# Refining a nanobody against a stress responsive A/B barrel domain protein

The target is a stress responsive A/B barrel domain protein from Eubacteriales.

Target sequence: MVKHIVCYKFKDNSRENLDRATAALLSMRFNVPQVLSVEAGADFVGSARSYDLALAVTLKSREDLEEYQKNEFHCKEVKPVMHELTEKSVSVDFEFDQA

Starting nanobody, numbered sequentially like the target: QVQLQESGGGLVQAGGSLRLSCAASGSTSRIVDMGWYRQAPGKEREQVAGIWRTGWTNYADSVKGRFTISRDNDTVYLQMNSLKPEDTAVYYCAAYKLIPGPYYYLYDYWGQGTQVTVSS

A model of the two together, with the target as the first chain:
Amino acid sequence: MVKHIVCYKFKDNSRENLDRATAALLSMRFNVPQVLSVEAGADFVGSARSYDLALAVTLKSREDLEEYQKNEFHCKEVKPVMHELTEKSVSVDFEFDQA
Amino acid sequence: QVQLQESGGGLVQAGGSLRLSCAASGSTSRIVDMGWYRQAPGKEREQVAGIWRTGWTNYADSVKGRFTISRDNDTVYLQMNSLKPEDTAVYYCAAYKLIPGPYYYLYDYWGQGTQVTVSS
Repeated sequence: MVKHIVCYKFKDNSRENLDRATAALLSMRFNVPQVLSVEAGADFVGSARSYDLALAVTLKSREDLEEYQKNEFHCKEVKPVMHELTEKSVSVDFEFDQA
Repeated sequence: QVQLQESGGGLVQAGGSLRLSCAASGSTSRIVDMGWYRQAPGKEREQVAGIWRTGWTNYADSVKGRFTISRDNDTVYLQMNSLKPEDTAVYYCAAYKLIPGPYYYLYDYWGQGTQVTVSS
């Protein structure tokens, strides 16, 4: 199993913009075959190191992560929204076993 | 908050066509995806087709080239062509509403289903 984590910093973190971004992100569950689960949540701490929104995607394998990155819905319907709304992001990808 | 009403099911011979309709009413402003699912006796419910709010579509492999999903505002349609006996199932309309944060999720609404029966 692979976990794909992204933290986004928004240009403007209004409720409207967070809602727009998360609609696109969560819709990957239905439109990207490699996505086993998708979660999104807004930060509540707001510290100097805090970002605004976290994404967690679960995939089956490293190969599925590669297919996820190339996926047409992800590239055409999700990435453009995130690029419009966010100023930067950071990510971590790690493998894990289901116990 | 959201009510879904399916119509268009029925009995049809193999090779025939049906068109399903589903109208959403109520608090529909945050519906981000709509779709069709089906459940045959003794089987799990499976997605047949989905449509994203921008018009993006997806299909189960078993129906590609035969079924077409479309959406007009809060009404979704499923055109089913070249029907086979294995398409026999109850077909359900689904709509997914964005529930805003801080933990975001999609809340699912379901119609009561419409029977499609394909005879040989």

Every structure and change in binding described here is a prediction, not a measurement.

## Trial 1: Positions 103 and 104

Two substitutions go into the binder's CDR3 loop: tyrosine 103 to lysine and tyrosine 104 to methionine. Tyr103 hydrogen-bonds to target Glu39. Tyr104 lies against target Leu18, Asp19, Thr22 and Leu53, hydrogen-bonds to Asp19, and pairs its backbone with that of Ala40.

Against the starting design, the variant loses heavily on predicted affinity. Lys103 finds no steady partner, Met104 keeps only the packing against Asp19 and Thr22, and binder Pro102 loses its backbone bond to target Ala42. The loop probably loosens without these hydrogen bonds. The starting design remains the incumbent, the best so far and the basis for the next trial.

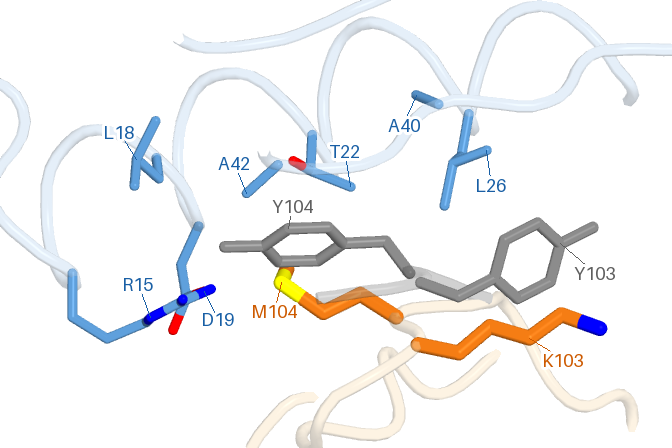
Tyrosine 104 to methionine and tyrosine 103 to lysine, with old side chains gray, new ones orange, and target residues including Asp19, Thr22 and Ala40 blue. These views use one predicted model apiece and draw its polar contacts as dashes; the discussion ignores those that don't recur across predictions.

## Trial 2: Positions 30, 52 and 98

The binder's substitutions are arginine 30 to tyrosine in CDR1, tryptophan 52 to arginine in CDR2, and leucine 98 to asparagine in CDR3. Arg30 forms a salt bridge with target Asp19, and Leu98 touches target Asp19 and Ala23. Trp52 covers the target's helical residues Ala23, Ala24, Ser27, Phe73 and Glu77, hydrogen-bonding to the last.

This binder is predicted to underperform the incumbent badly. It cannot be placed reliably on the target, so its contacts are unknown, but losing two hydrophobic side chains is a plausible cause.

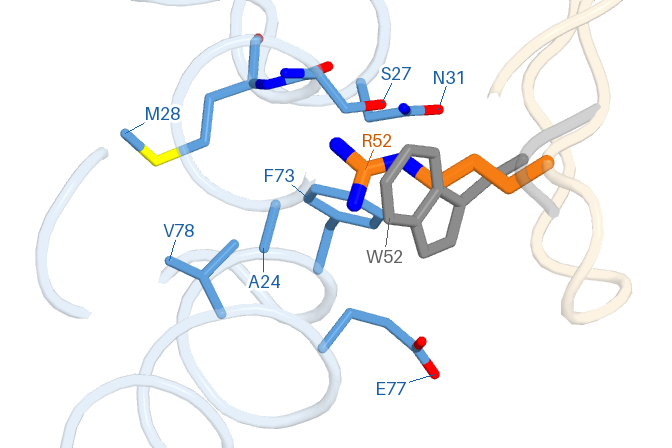
Tryptophan 52 to arginine, laid onto the earlier design's pose near target Ser27, Phe73 and Glu77.

## Trial 3: Positions 58, 96 and 106

This trial changes binder asparagine 58 to glycine, tyrosine 96 to proline and leucine 106 to phenylalanine. The original residues surround target Phe30: Asn58 hydrogen-bonds to its backbone and to neighbouring Asn31, Tyr96 rests against it, and Leu106 touches both it and target Leu26.

The prediction: a far worse binder, with no dependable binding position. Proline removes an aromatic ring and constrains the backbone, while glycine removes an amide, so the cradle around Phe30 may come apart.

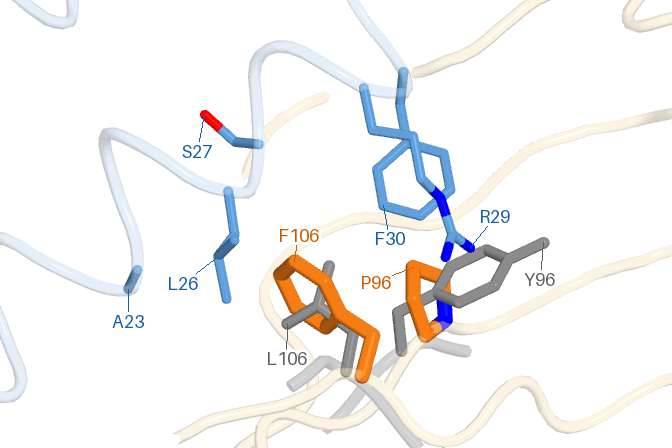
Leucine 106 to phenylalanine and tyrosine 96 to proline, with target Leu26 and Phe30.

## Trial 4: Positions 54, 104 and 106

Binder threonine 54 goes to glutamate, tyrosine 104 to lysine and leucine 106 to tyrosine. Thr54 hydrogen-bonds to target Glu77, Tyr104 spans the target's helix at Asp19 and strand at Ala40, and Leu106 meets target Leu26 and Phe30.

With these tried together, modelled binding drops sharply, and the complex is too uncertain to read. Glu54 could repel Glu77, and flexible lysine is probably a poor stand-in for a flat ring.

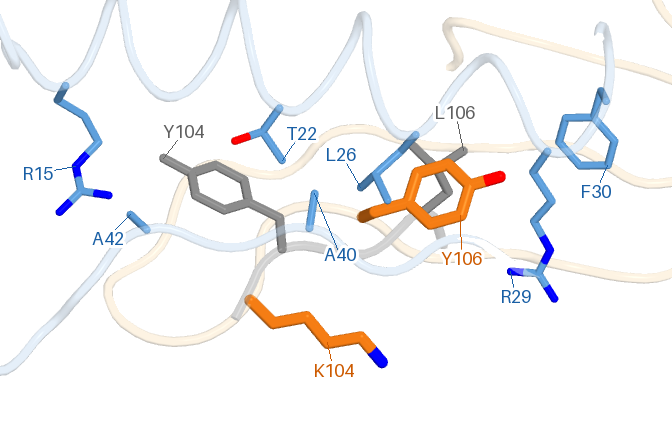
Tyrosine 104 to lysine and leucine 106 to tyrosine, with target Thr22, Leu26 and Phe30.

## Trial 5: Positions 33, 104 and 105

The binder changes aspartate 33 to alanine, tyrosine 104 to tryptophan and tyrosine 105 to tryptophan. Asp33, in CDR1, hydrogen-bonds to target Ser27 and touches Phe30. Tyr104 holds target Asp19 and Ala40, while Tyr105 only grazes target Leu26.

With these substitutions, predicted affinity falls steeply. No trustworthy arrangement emerges, so contacts cannot show whether the added bulk or the lost polar group is responsible.

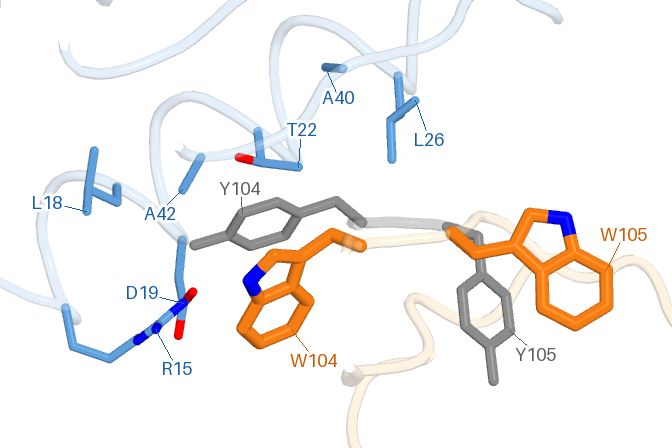
Tyrosines 104 and 105 to tryptophan, with target Asp19, Thr22 and Leu26.

## Trial 6: Positions 104 and 106

Here the binder's substitutions are tyrosine 104 to arginine and leucine 106 to phenylalanine. The tyrosine sits among target Leu18, Asp19, Thr22 and Leu53, and the leucine against target Leu26 and Phe30.

Against the incumbent, the variant loses by a wide margin on computed affinity. Yet Arg104 forms a salt bridge with Asp19, Phe106 reaches target Ala23 and Ser27 as well, and binder Asp108 pairs with target Arg29. These gains may not repay the packing lost against Leu18 and Leu53, and between binder Leu98 and Ala23.

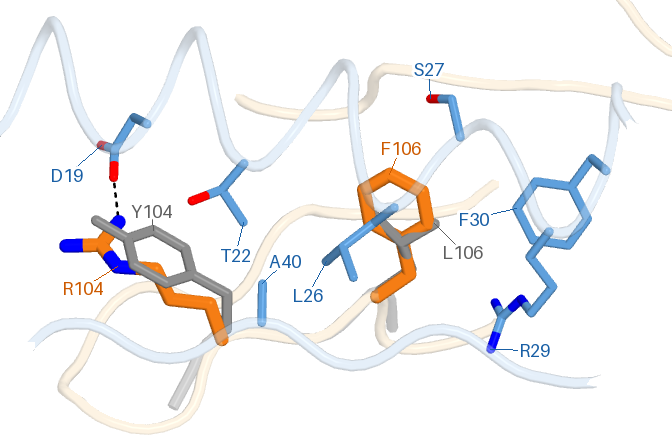
Tyrosine 104 to arginine and leucine 106 to phenylalanine, with target Asp19, Leu26 and Phe30.

## Trial 7: Positions 54, 96 and 104

Binder threonine 54 goes to aspartate, tyrosine 96 to tryptophan and tyrosine 104 to methionine. Thr54 bonds to target Glu77, Tyr96 leans on target Phe30, and Tyr104 bonds to target Asp19 and Ala40.

The resulting binder is expected to fall far short of the incumbent, and its placement is unresolved. As in trial 4, an acid beside Glu77 may be unfavorable, although both trials also remove Tyr104.

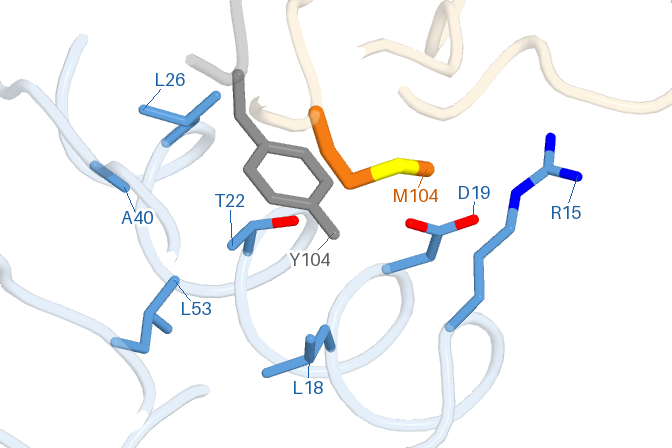
Tyrosine 104 to methionine, laid onto the earlier design's pose near target Leu18, Asp19 and Leu53.

## Trial 8: Positions 103 and 106

Changing binder tyrosine 103 to leucine and leucine 106 to aspartate alters the partners of target Glu39 and of target Leu26 and Phe30, respectively.

The computed result: a much worse binder, whose contacts cannot be assigned. Burying a charge against hydrophobic residues is usually costly, and leucine's side chain cannot hydrogen-bond, so either substitution could contribute.

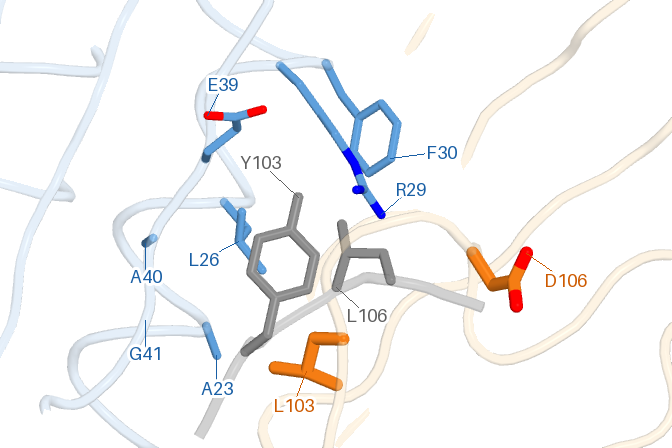
Leucine 106 to aspartate and tyrosine 103 to leucine, with target Leu26, Phe30 and Glu39.

## Trial 9: Positions 100, 102 and 103

In CDR3, proline 100 goes to leucine, proline 102 to alanine and tyrosine 103 to glutamine. Pro100 brushes target Arg15 and Asp19, Pro102 shares a backbone hydrogen bond with target Ala42, and Tyr103 bonds to target Glu39.

Binding to the target drops, according to the model. Leu100 gains packing against Asp19, but neither Ala102 nor Gln103 holds a steady contact. The loop's grip along the target strand probably weakens.

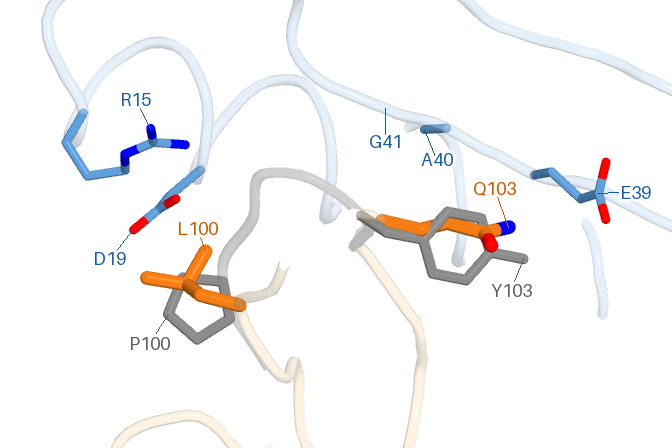
Proline 100 to leucine and tyrosine 103 to glutamine, with target Arg15, Asp19 and Glu39.

## Trial 10: Positions 54, 56 and 98

The binder changes threonine 54 to glycine, tryptophan 56 to threonine and leucine 98 to histidine. Thr54 bonds to target Glu77, Trp56 lies across target Glu72, Phe73, Lys76 and Glu77, and Leu98 touches target Asp19 and Ala23.

With this set, the binder's predicted affinity falls greatly, and its orientation becomes uncertain. The smaller CDR2 residues plausibly leave the patch around Phe73 uncovered.

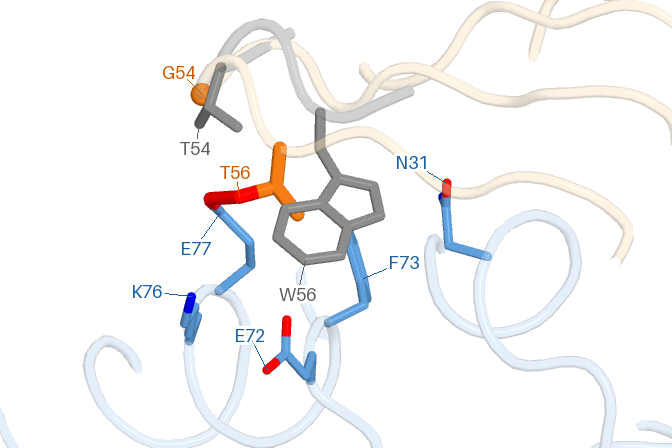
Tryptophan 56 to threonine and threonine 54 to glycine, with target Phe73, Lys76 and Glu77.

## Trial 11: Positions 102 and 104

Binder proline 102 goes to tyrosine and tyrosine 104 to tryptophan. The original backbones pair with target Ala42 and Ala40, respectively.

The variant loses heavily to the incumbent on modelled affinity. Trp104 still bonds to target Asp19 and packs against Leu18, Thr22, Gly41 and Ala42, but Tyr102 hardly reaches the target. Both backbone bonds disappear, as does the bond from binder Tyr103 to target Glu39. The larger rings may push the loop out of register.

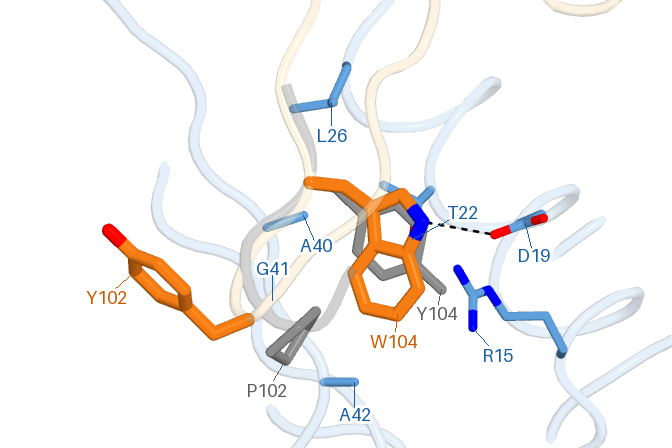
Tyrosine 104 to tryptophan and proline 102 to tyrosine, with target Asp19, Ala40 and Ala42.

## Trial 12: Positions 52, 102 and 108

The binder's substitutions are tryptophan 52 to tyrosine, proline 102 to aspartate and aspartate 108 to glutamate. Trp52 stretches from target Ala23 to Phe73 and Glu77, Pro102 bonds to target Ala42, and Asp108 has no steady partner.

This design is predicted to outbind the incumbent and replaces it, carrying all three substitutions forward. Tyr52 keeps a smaller footprint, on target Ser27 and Phe73. Asp102 preserves the backbone bond and touches target Phe44, while Glu108 forms a salt bridge with target Arg29. Binder Tyr103 adds packing against Glu39 of the target, though Tyr104 leaves target Leu53. Glutamate's longer reach may help, but no substitution is tested alone.

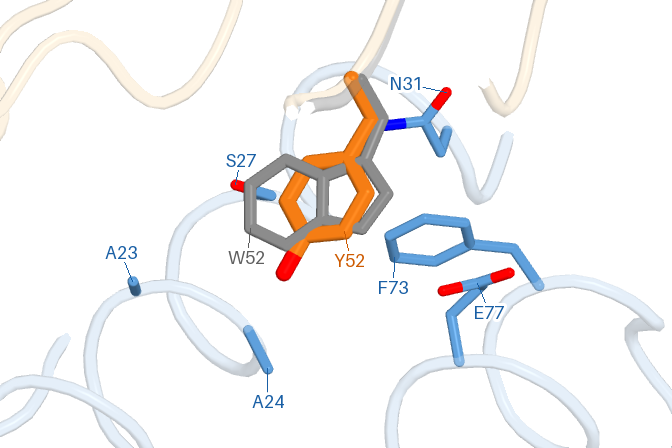
Tryptophan 52 to tyrosine, with target Ser27, Phe73 and Glu77.

## Trial 13: Positions 104 and 106

Binder tyrosine 104 goes to phenylalanine and leucine 106 to tyrosine. In the new incumbent, Tyr104 hydrogen-bonds to target Arg15 as well as Asp19, and Leu106 still meets target Leu26 and Phe30.

The prediction: a far weaker binder. Phe104 keeps the backbone bond to target Ala40 but loses those to Arg15 and Asp19, while Tyr106 adds hydrogen bonds to target Ala23 and Ser27. This suggests that the hydroxyl at 104 matters, although a ring at 106 may carry its own cost.

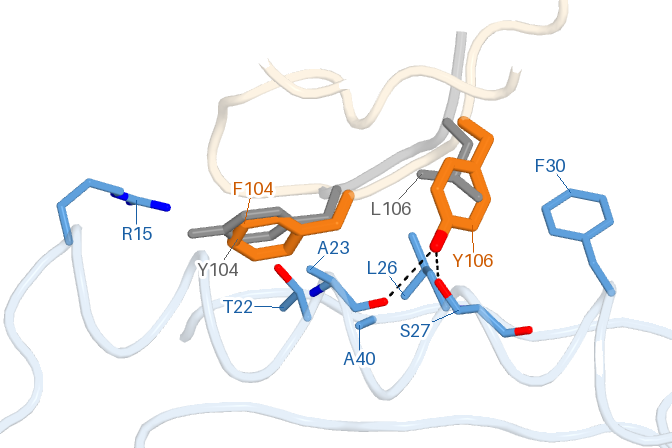
Tyrosine 104 to phenylalanine and leucine 106 to tyrosine, with target Thr22, Ser27 and Phe30.

## Trial 14: Positions 100 and 102

The binder changes proline 100 to leucine and aspartate 102 to glutamate. Pro100 skims target Asp19, and Asp102 contacts target Ala42 and Phe44.

With this pair tried, modelled binding holds about steady, and the incumbent stays. Leu100 settles against target Arg15, Asp19 and Thr22, its backbone bonding to Arg15, and binder Arg53 pairs with Asp19. However, Glu102 makes no lasting contact, and binder Tyr103 lets go of target Glu39. Gains on the helix seem to offset losses along the strand.

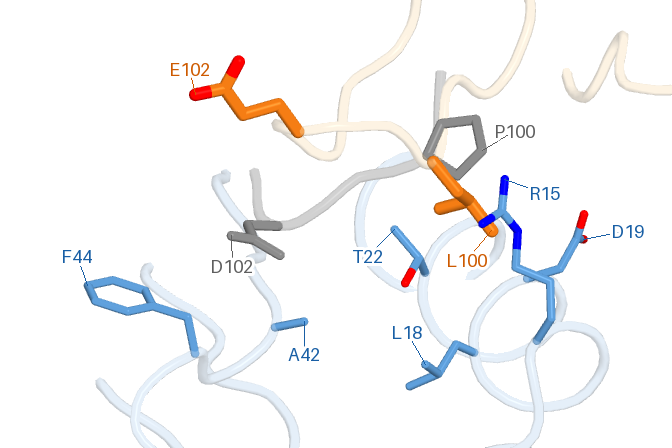
Proline 100 to leucine and aspartate 102 to glutamate, with target Arg15, Asp19 and Ala42.

## Trial 15: Positions 52 and 104

Binder tyrosine 52 and tyrosine 104 both go to lysine. The first rests on target Ser27 and Phe73, and the second engages target Arg15, Asp19, Thr22 and Ala40.

With the two lysines, expected affinity falls sharply, and no reliable complex is found. Although target acids lie near both sites, positive charge apparently cannot replace the rings' packing.

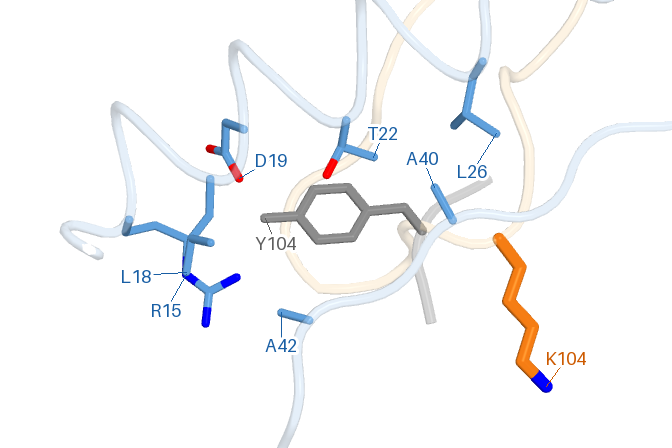
Tyrosine 104 to lysine, with target Arg15, Asp19 and Thr22.

## Trial 16: Positions 56 and 102

This trial changes binder tryptophan 56 to phenylalanine and aspartate 102 back to proline. Trp56 covers target Glu72, Phe73, Lys76 and Glu77, while Asp102 meets target Ala42 and Phe44.

Against the incumbent, the variant roughly ties on predicted affinity and is not kept. Phe56 covers the same patch except Lys76, and Pro102 retains the backbone bond, which probably explains the tolerance. The salt bridge from binder Glu108 to target Arg29 also vanishes, a caution against crediting it alone for trial 12.

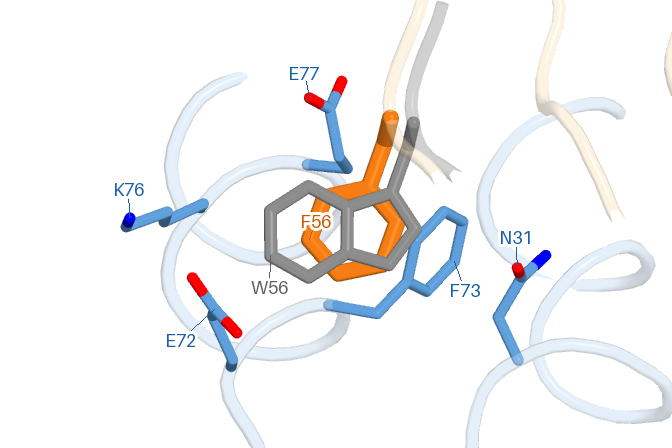
Tryptophan 56 to phenylalanine, with target Glu72, Phe73 and Glu77.

## Trial 17: Positions 52, 98 and 104

Binder tyrosine 52 goes to histidine, leucine 98 to phenylalanine and tyrosine 104 to serine. Tyr52 touches target Ser27 and Phe73, Leu98 lies on target Asp19, Thr22 and Ala23, and Tyr104 bonds to target Arg15, Asp19 and Ala40.

This binder greatly underperforms the incumbent in the prediction. Phe98 extends to target Leu26, but His52 keeps only Phe73, Ser104 scarcely makes contact, and binder Asp33 releases target Ser27 and Phe30. Serine's hydroxyl probably sits too close to the backbone to do tyrosine's job.

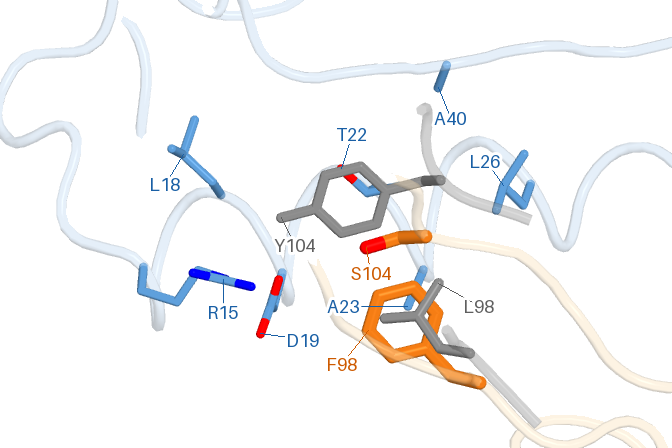
Tyrosine 104 to serine and leucine 98 to phenylalanine, with target Asp19, Thr22 and Leu26.

## Trial 18: Positions 33 and 107

The binder changes aspartate 33 to glutamine and tyrosine 107 to glutamate. Asp33 bonds to target Ser27 and touches Phe30, while Tyr107 has no steady target contact.

The computed result: a better binder, which becomes the incumbent. Gln33 stays against Phe30 and bonds to target Asn31 instead of Ser27, while Glu107 remains unengaged. Binder Asn58 regains its bond to the Phe30 backbone and Pro100 closes on target Asp19, though Asp102 leaves target Phe44. The longer, neutral amide may fit better beside Phe30. However, Asp33 also reaches Asn31 in several rejected variants, so that bond alone does not explain the gain, and Glu107 may act indirectly.

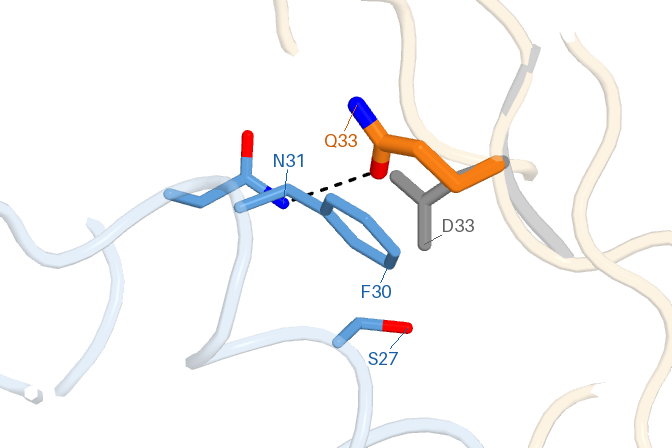
Aspartate 33 to glutamine, with target Ser27, Phe30 and Asn31.

## What this target wants from a binder

The best design is that of trial 18, which carries Gln33, Tyr52, Asp102, Glu107 and Glu108. It is predicted to bind far better than the starting nanobody, with a confidently modelled interface.

Final sequence: QVQLQESGGGLVQAGGSLRLSCAASGSTSRIVQMGWYRQAPGKEREQVAGIYRTGWTNYADSVKGRFTISRDNDTVYLQMNSLKPEDTAVYYCAAYKLIPGDYYYLEEYWGQGTQVTVSS

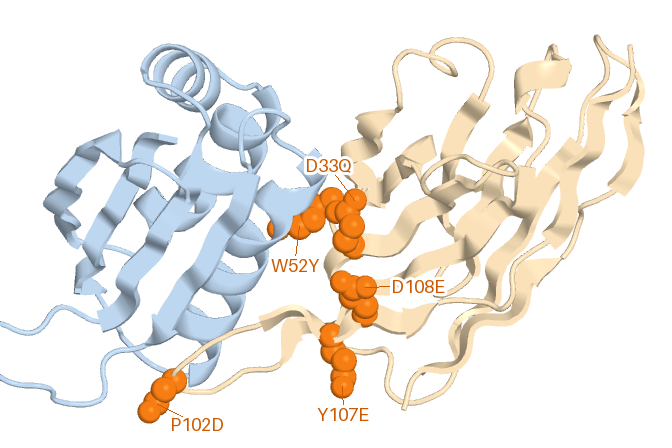
The final complex, with the target pale blue, the binder pale orange, and side chains that differ from the start as orange spheres.

The predictions favor a CDR3 that joins the target's helix around Asp19 to its strand around Ala40. Binder Tyr104 appears central, offering a ring for packing, a hydroxyl for hydrogen bonds and a backbone aligned with the strand. Every variant replacing it fares far worse, though each also carries other substitutions. Beside it, the favored designs keep Tyr103 against target Glu39, and either proline or aspartate at 102 preserves the backbone bond to target Ala42.

Along the target's helices, the predictions favor leucines at binder positions 98 and 106, with binder Tyr96, Asn58 and Gln33 surrounding target Phe30. Near target Phe73 and Glu77, they favor threonine at 54 and aromatic rings at 52 and 56, where tyrosine and phenylalanine, respectively, can stand in for tryptophan. Glutamates at 107 and 108 accompany predicted gains, although their separate contributions are unknown.

The predictions disfavor combinations that put positive charge at binder positions 52 or 104, acids at 54 or 106, rings at 106, or small residues in place of the interface aromatics. Extra salt bridges and hydrogen bonds do not rescue the modelled binding of variants that give up Tyr104.